# Working through a nanobody interface with an inhibitor I9 domain-containing protein

The target is an inhibitor I9 domain-containing protein from Leotiomycetes.

Target sequence: MPEFIVAVKSGLSEEEYSKAQTHAKEKGGRIVSAFDRTGIMPGFVVDFPADSVSTLESGPHVESVEPNGEMRKQ

Starting nanobody, numbered sequentially along the chain: QVQLVESGGGLVQPGGSLRLSCVDSRSLSGVVLMNWYRQAPGKERELVAALLKSGISNYADSVKGRFTISRDNAKNTVYLQMRDLKPEDTAVYYCNLLAGRYVEESPWGQGTQVTVSS

The predicted pose of the binder on its target:
Amino acid sequence: MPEFIVAVKSGLSEEEYSKAQTHAKEKGGRIVSAFDRTGIMPGFVVDFPADSVSTLESGPHVESVEPNGEMRKQ
Amino acid sequence: QVQLVESGGGLVQPGGSLRLSCVDSRSLSGVVLMNWYRQAPGKERELVAALLKSGISNYADSVKGRFTISRDNAKNTVYLQMRDLKPEDTAVYYCNLLAGRYVEESPWGQGTQVTVSS
Repeated sequence: MPEFIVAVKSGLSEEEYSKAQTHAKEKGGRIVSAFDRTGIMPGFVVDFPADSVSTLESGPHVESVEPNGEMRKQ
Repeated sequence: QVQLVESGGGLVQPGGSLRLSCVDSRSLSGVVLMNWYRQAPGKERELVAALLKSGISNYADSVKGRFTISRDNAKNTVYLQMRDLKPEDTAVYYCNLLAGRYVEESPWGQGTQVTVSS
């Protein structure tokens, strides 16, 4: 499964932050790591089916989804 | 070893501008999140700006509209453009880079001093 960076809204409670990750897991993703939970760019890295990115984008509190691979441009 | 070098700080008058730079000996291509923190004397280090790999950015409310984070991958450099500087922006500024699938934090650099005084 390809890897995605998911950014969520800042200012979330721990419960709200966890809901975004739980949604991704319930839709077939595997959480790799989480970052900046209490900061201004909270998010997580998740392995997720490439053909289902719209499902990931529609998760609770999700603001953006982007690939975490192959950005080979100088 | 991985080394971050911050630069571009200095003494400016209120309302002035500075551009800080952060250079890493490694390529930025593996970096997931780029952060600028600051620490004023007697205070905790606070996060002021963040930039995702894709270019999406966000800012602390105290600096929103005045600070801009950016990068130049060809130079392996992350910038913090500060405008309309205020005395409360006086601090040592640090960059911090998080890389890889596990979003591993780089070691802290020495920082660069920004002083805003009339």

All structures and binding effects here are computed predictions, not measurements.

## I56V/R101Y

Is I56V/R101Y expected to increase affinity for the target? No; a decrease is expected, so the starting design remains the reference.

The binder's Arg101, in CDR3, forms salt bridges with target Glu3 and Asp47, while its Ile56 only grazes the target. The mutant cannot be placed reliably. A neutral tyrosine cannot keep those bridges, which is a plausible cause, though the two changes are not separated.

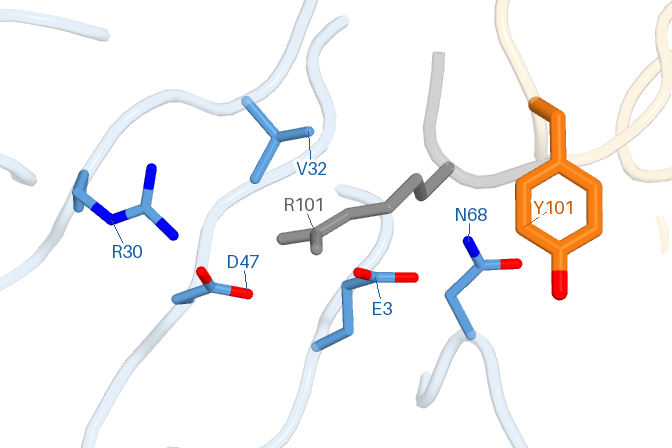
R101Y overlaid on the reference pose, with the old side chain gray, the new one orange, and target residues including Glu3, Val32 and Asp47 blue. The close-ups each come from a single predicted structure, whose polar contacts are dashed; the description keeps to bonds found in a majority of the models.

## L33D/S54T/S57Q/V103I

True or false: would L33D/S54T/S57Q/V103I cost some predicted binding? True, a great deal is predicted to be lost.

In the reference, binder Leu33 and Val103 both rest against target Phe35, and Leu33 also meets target Asp36 and Met41. The mutant has no dependable structure. Among several possible causes, Asp33 would put a negative charge beside hydrophobic side chains and another acid.

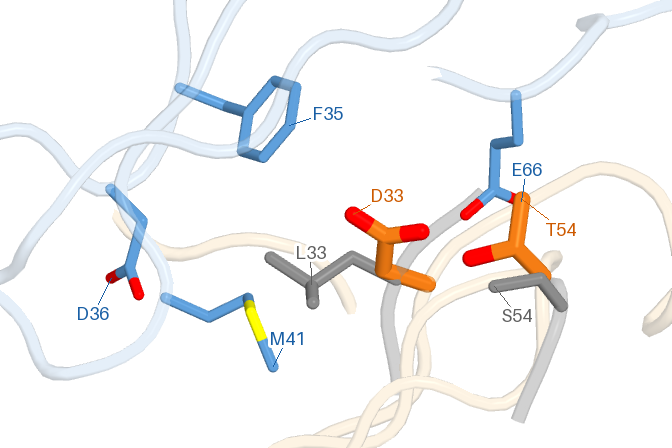
L33D and S54T overlaid on the reference pose, with target Phe35, Asp36, Met41 and Glu66.

## G30R/K53R

How does G30R/K53R change modelled binding? It boosts it, and this mutant becomes the reference.

Binder Gly30 has no lasting contact, but arginine there forms a salt bridge with target Glu3, hydrogen-bonds to the Asn68 backbone and lies against Glu70. Binder Lys53 touches only target Ile5, whereas Arg53 also reaches Glu66, Asn68 and Met71, hydrogen-bonding to Asn68 and the Gly69 backbone. Arginine's many hydrogen-bond donors probably suit this oxygen-rich surface, though either change could carry the gain.

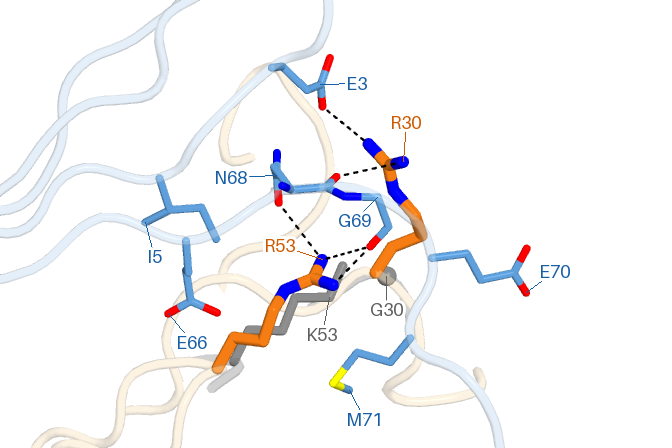
K53R and G30R with target Glu3, Ile5, Glu66, Asn68 and Glu70.

## L28Q/L33M/S57P/Y59I

Which direction does predicted binding move with L28Q/L33M/S57P/Y59I? Steeply downward.

Binder Met33 keeps leucine's contacts with target Phe35 and Met41 but loses Asp36. The other changed positions hardly touch the target before or after. Binder Ser29 and Arg30, however, lose hydrogen bonds to the target backbone, suggesting that the changes disturb how CDR1 sits.

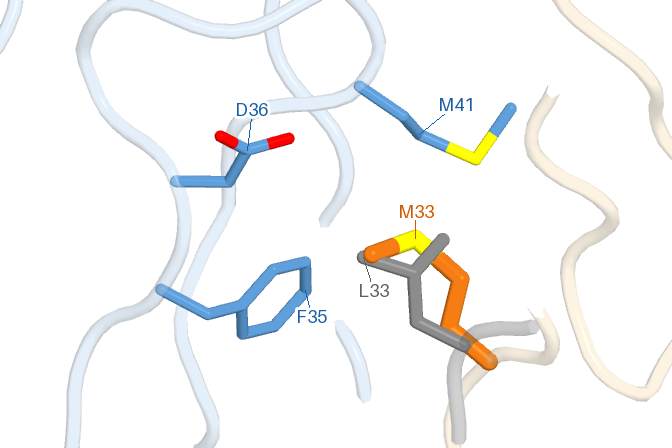
L33M with target Phe35, Asp36 and Met41.

## N58M/Y102L

Is N58M/Y102L expected to raise affinity? No; a large drop is expected.

Binder Asn58 lies against target Ile40 and hydrogen-bonds to its backbone, while binder Tyr102 covers target Val32. The mutant's placement is uncertain. Methionine cannot donate that hydrogen bond and leucine lacks tyrosine's broad ring, so either may contribute.

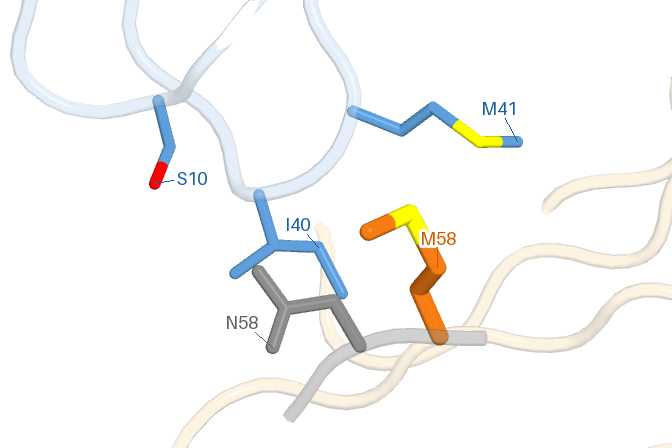
N58M with target Ser10, Ile40 and Met41.

## R101N

True or false: would R101N weaken predicted binding? True, and the predicted loss is large.

This change isolates binder Arg101, which pairs with target Glu3 and Asp47 and leans on Val32. No trustworthy complex emerges with asparagine, which is short and neutral. Arginine's reach and charge apparently outweigh any repulsion from the target's nearby Arg30.

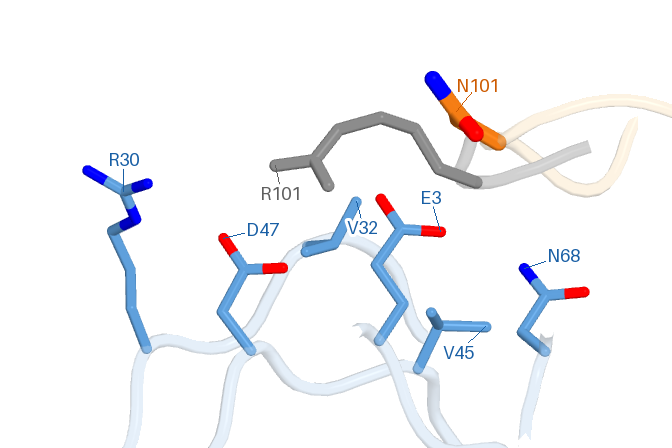
R101N with target Glu3, Arg30, Val32 and Asp47.

## R53K/Y102L

Briefly, what does R53K/Y102L do to modelled binding? It erodes it severely.

With lysine back at binder position 53, arginine's network shrinks to a contact with target Ile5. Binder Leu102 only brushes target Val32, where tyrosine sits firmly. The binder's Arg30 also loses its salt bridge to target Glu3, so the damage seems to spread beyond the changed positions.

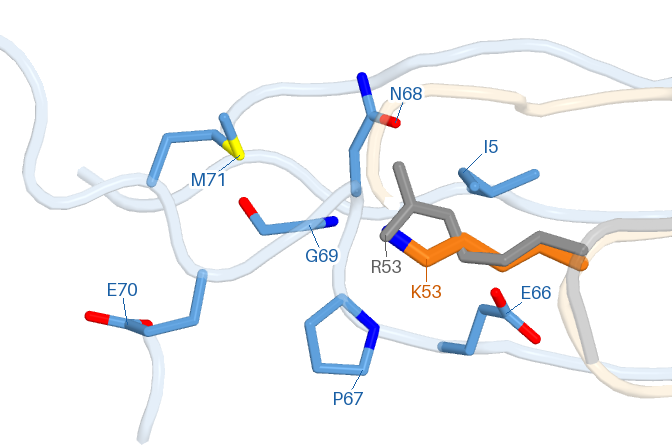
R53K with target Ile5, Glu66, Asn68, Gly69 and Met71.

## I56V/S57V

Which way does predicted binding go with I56V/S57V? Downward.

Binder Val56 rests on target Met41, as isoleucine does in the current reference, and position 57 stays at the fringe. Elsewhere, binder Val103 loses contact with target Ser33, while binder Ser54 gains packing against target Glu66. These small shifts do not clearly explain the decline.

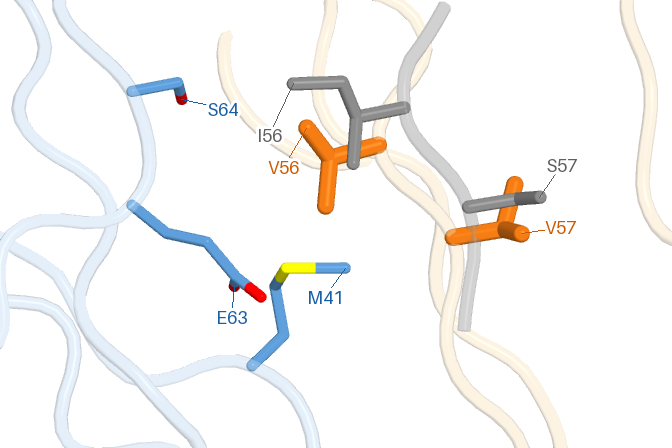
I56V and S57V with target Met41, Glu63 and Ser64.

## G100A/Y102R

Should we expect G100A/Y102R to increase affinity? No; a large decrease is expected.

Binder Gly100 hydrogen-bonds through its backbone to target Asn68, and binder Tyr102 sits on target Val32. With no reliable structure for the mutant, we can only infer that alanine restricts the loop, that a charged arginine is a poor partner for valine, or both.

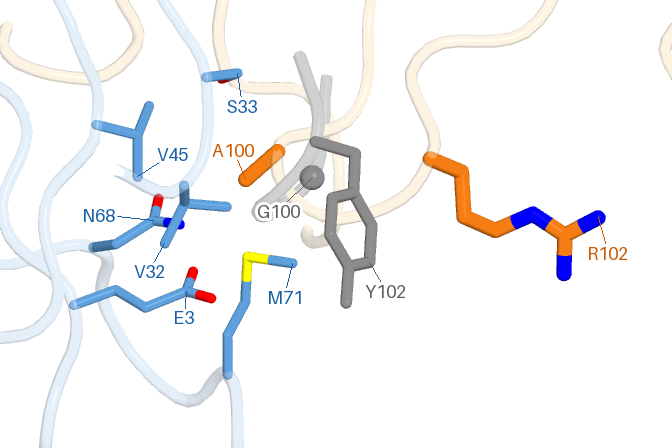
G100A and Y102R with target Val32, Ser33 and Asn68.

## R53L/Y102Q

True or false: would R53L/Y102Q sacrifice some predicted binding? True, much of it is lost.

Binder Leu53 has no side-chain donors to replace arginine's hydrogen bonds, and it merely skims target Glu66, Gly69 and Glu70. Binder Gln102 likewise lacks tyrosine's close contact with target Val32. New packing between binder Leu98 and target Phe35 evidently does not compensate.

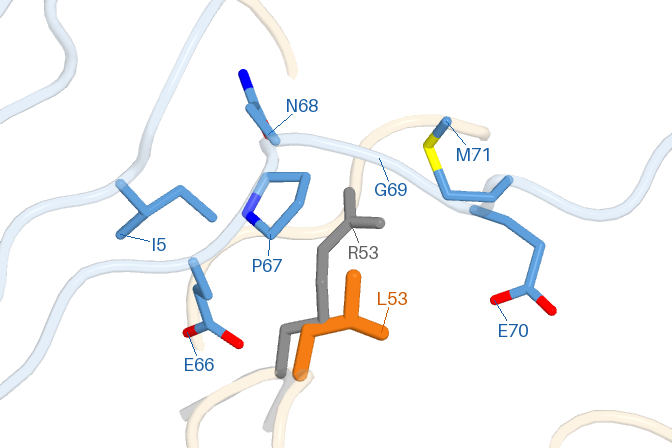
R53L with target Ile5, Glu66, Asn68, Gly69 and Glu70.

## S54N

How, in short, does S54N affect modelled binding? It boosts it, and Asn54 joins Arg30 and Arg53 in the reference.

Binder Ser54 hydrogen-bonds to target Glu66 through both backbone and side chain. Asparagine keeps these bonds and also packs against the glutamate, while binder Arg101 gains packing against target Glu3. A slightly longer polar side chain seems to fit this strand better.

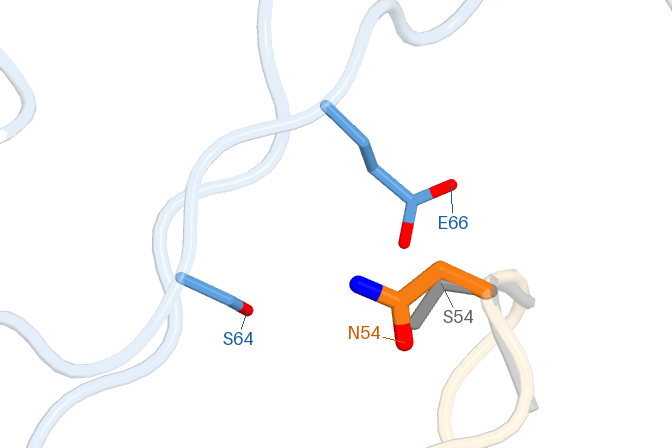
S54N with target Ser64 and Glu66.

## S29T/Y59D

Where does predicted binding move with S29T/Y59D? Nowhere much; it stays about flat, and the changes are not kept.

Binder Ser29 hydrogen-bonds to target Glu70 and pairs backbones with Met71, whereas Thr29 simply lies against Met71. Binder position 59 only grazes target Ile40 either way. The contacts do not show why losing those bonds costs so little.

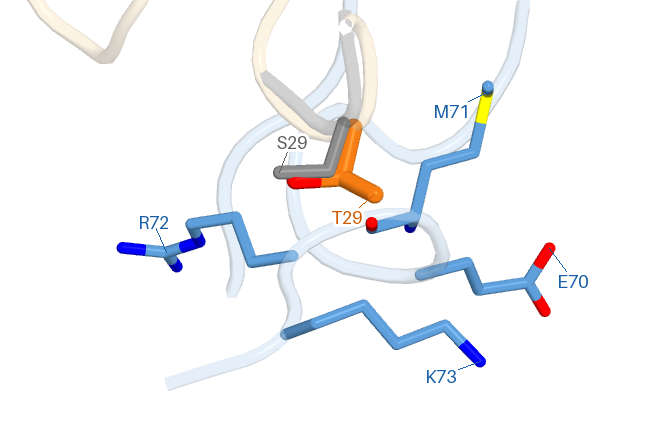
S29T with target Glu70, Met71, Arg72 and Lys73.

## I56M

Is I56M expected to increase affinity? No; little change is expected, and the reference keeps Ile56.

Both side chains rest on target Met41, so this looks like an even hydrophobic exchange. Binder Asn54 loses its side-chain hydrogen bond to target Glu66 with no evident net cost.

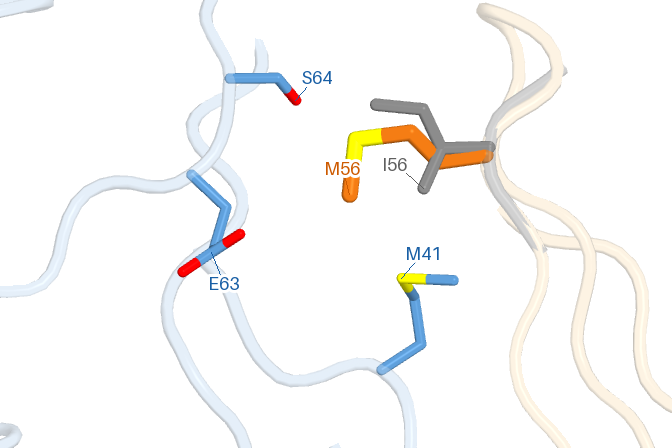
I56M with target Met41, Glu63 and Ser64.

## I56R/S57T/Y59F/E105Q

True or false: would I56R/S57T/Y59F/E105Q cost some predicted binding? False; a gain is predicted, and all four changes enter the reference.

Binder Arg56 trades packing against target Met41 for a salt bridge with Glu63. The binder's Thr57 and Phe59 remain marginal, and its Gln105 removes a negative charge while still making no stable contact. The bridge is the most visible explanation, but no mutant tests it alone.

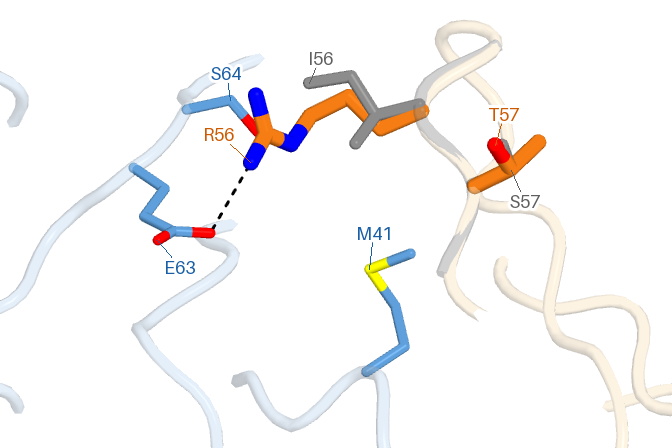
I56R and S57T with target Met41, Glu63 and Ser64.

## S29N/L52A/R53K/R101E

Can you sum up how S29N/L52A/R53K/R101E changes modelled binding? It erodes it badly.

No credible arrangement emerges, so the old contacts must guide us. Binder Glu101 would face target Glu3 and Asp47 with a like charge, and binder Ala52 would shrink the leucine that meets target Phe35 and Met41. Binder Lys53 has already shown fewer contacts than arginine. Any of these could contribute.

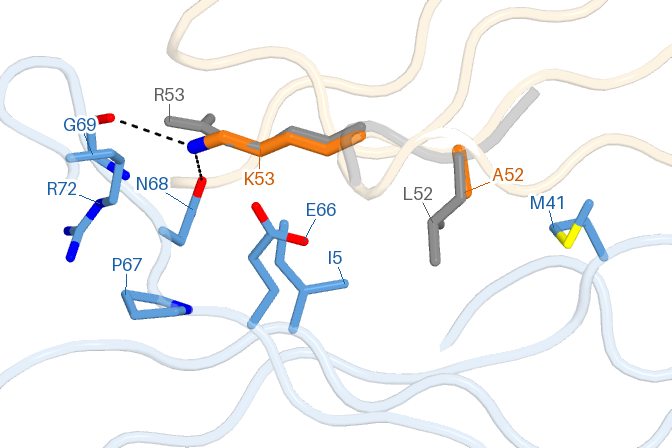
R53K and L52A with target Ile5, Met41, Glu66 and Asn68.

## N35Y/N54H/R101K/Y102S

In which direction does N35Y/N54H/R101K/Y102S push predicted binding? Far downward.

The mutant's position on the target is unresolved. Binder Lys101 keeps the charge facing target Glu3 and Asp47 but lacks arginine's forked head, and binder Ser102 removes the ring over target Val32. Binder positions 35 and 54 also gain bulk, so we cannot tell whether lysine alone would be tolerated.

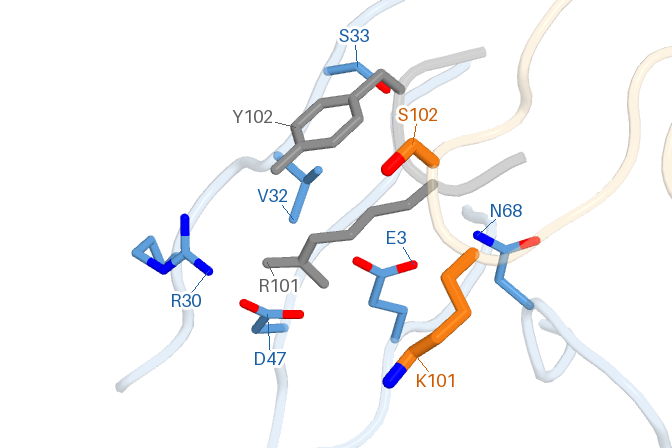
R101K and Y102S with target Glu3, Val32, Ser33 and Asp47.

## N54A

Is higher affinity expected from N54A? No; a decrease is expected.

In the current reference, the side chain of binder Asn54 hydrogen-bonds to target Ser64 and Glu66. Alanine loses these but keeps the backbone bond and packing with Glu66. Binder Arg53 also loses the salt bridge it now makes to that glutamate, suggesting that asparagine supports a wider polar network.

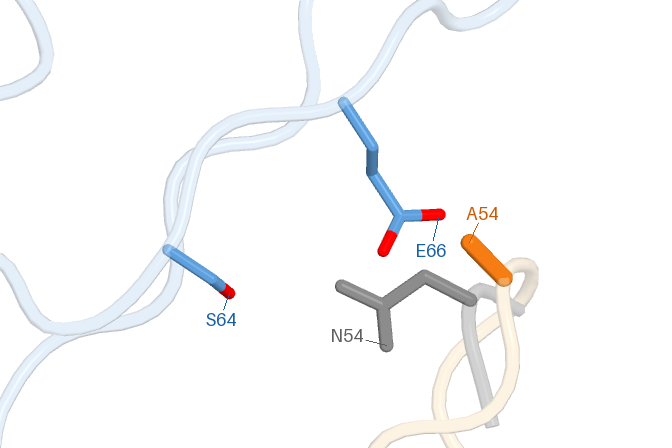
N54A with target Ser64 and Glu66.

## L33I/A50Q/N54H/T57V

True or false: would L33I/A50Q/N54H/T57V reduce predicted binding? True, and by a wide margin.

Binder Ala50 fits against target Ile40 and Met41, where glutamine may be too large. Binder Ile33 could alter the packing against target Phe35, and binder His54 could upset the bonds to target Ser64 and Glu66. These remain guesses, since the mutant cannot be positioned with confidence.

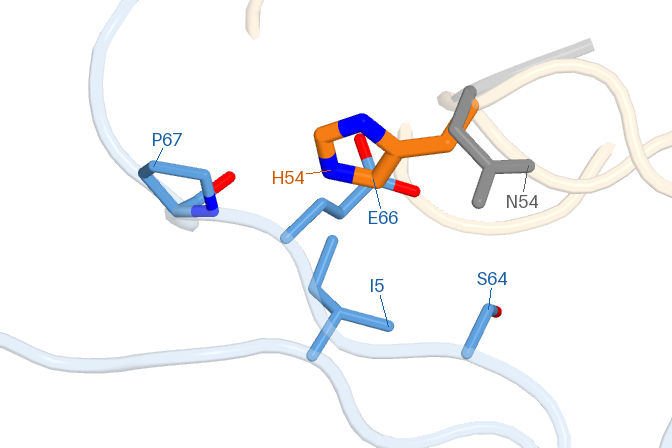
N54H overlaid on the reference pose, with target Ile5, Ser64, Glu66 and Pro67.

## G30R/K53R/S54N/I56R/S57T/Y59F/E105Q

The best design combines the retained changes and is predicted to bind far better than the starting nanobody, with a confidently modelled interface.

Its sequence: QVQLVESGGGLVQPGGSLRLSCVDSRSLSRVVLMNWYRQAPGKERELVAALLRNGRTNFADSVKGRFTISRDNAKNTVYLQMRDLKPEDTAVYYCNLLAGRYVEQSPWGQGTQVTVSS

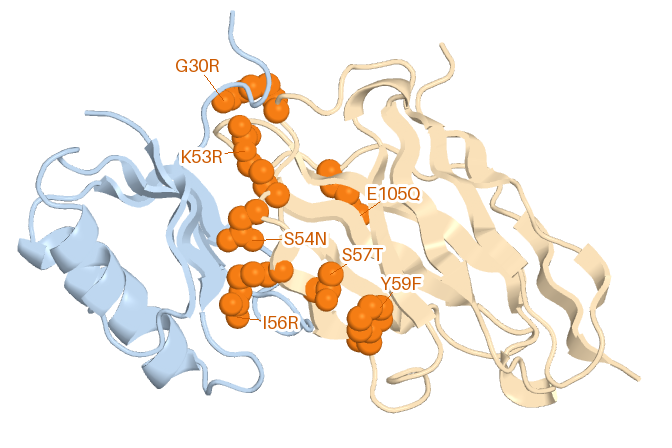
The whole final complex, with the target pale blue, the binder pale orange, and side chains that differ from the start as orange spheres.

## What this target wants from a binder

The predictions favor arginines facing the target's acids: binder Arg101 with target Glu3 and Asp47, Arg30 with Glu3, Arg53 with Glu66 and the loop beyond it, and Arg56 with Glu63. Of these, only Arg101 is tested alone. At binder position 54, asparagine is favored over serine or alanine, probably for its polar fit against target Ser64 and Glu66.

They also favor keeping the hydrophobic contacts. Binder Val32, Leu33, Leu47, Ala50, Leu52 and Val103 together cover target Ile5, Phe35, Ile40, Met41 and Val45, while binder Tyr102 covers target Val32. Binder Asn58 and Gly100 add hydrogen bonds. Support for these positions comes only from modelled contacts and combined changes.

The predictions argue against replacing binder Arg101 or Arg53 and, less directly, against removing the Tyr102 ring or putting charge or bulk into the hydrophobic patch. Binder positions 29, 56 and 59 tolerate at least some changes and look like the safer places to explore.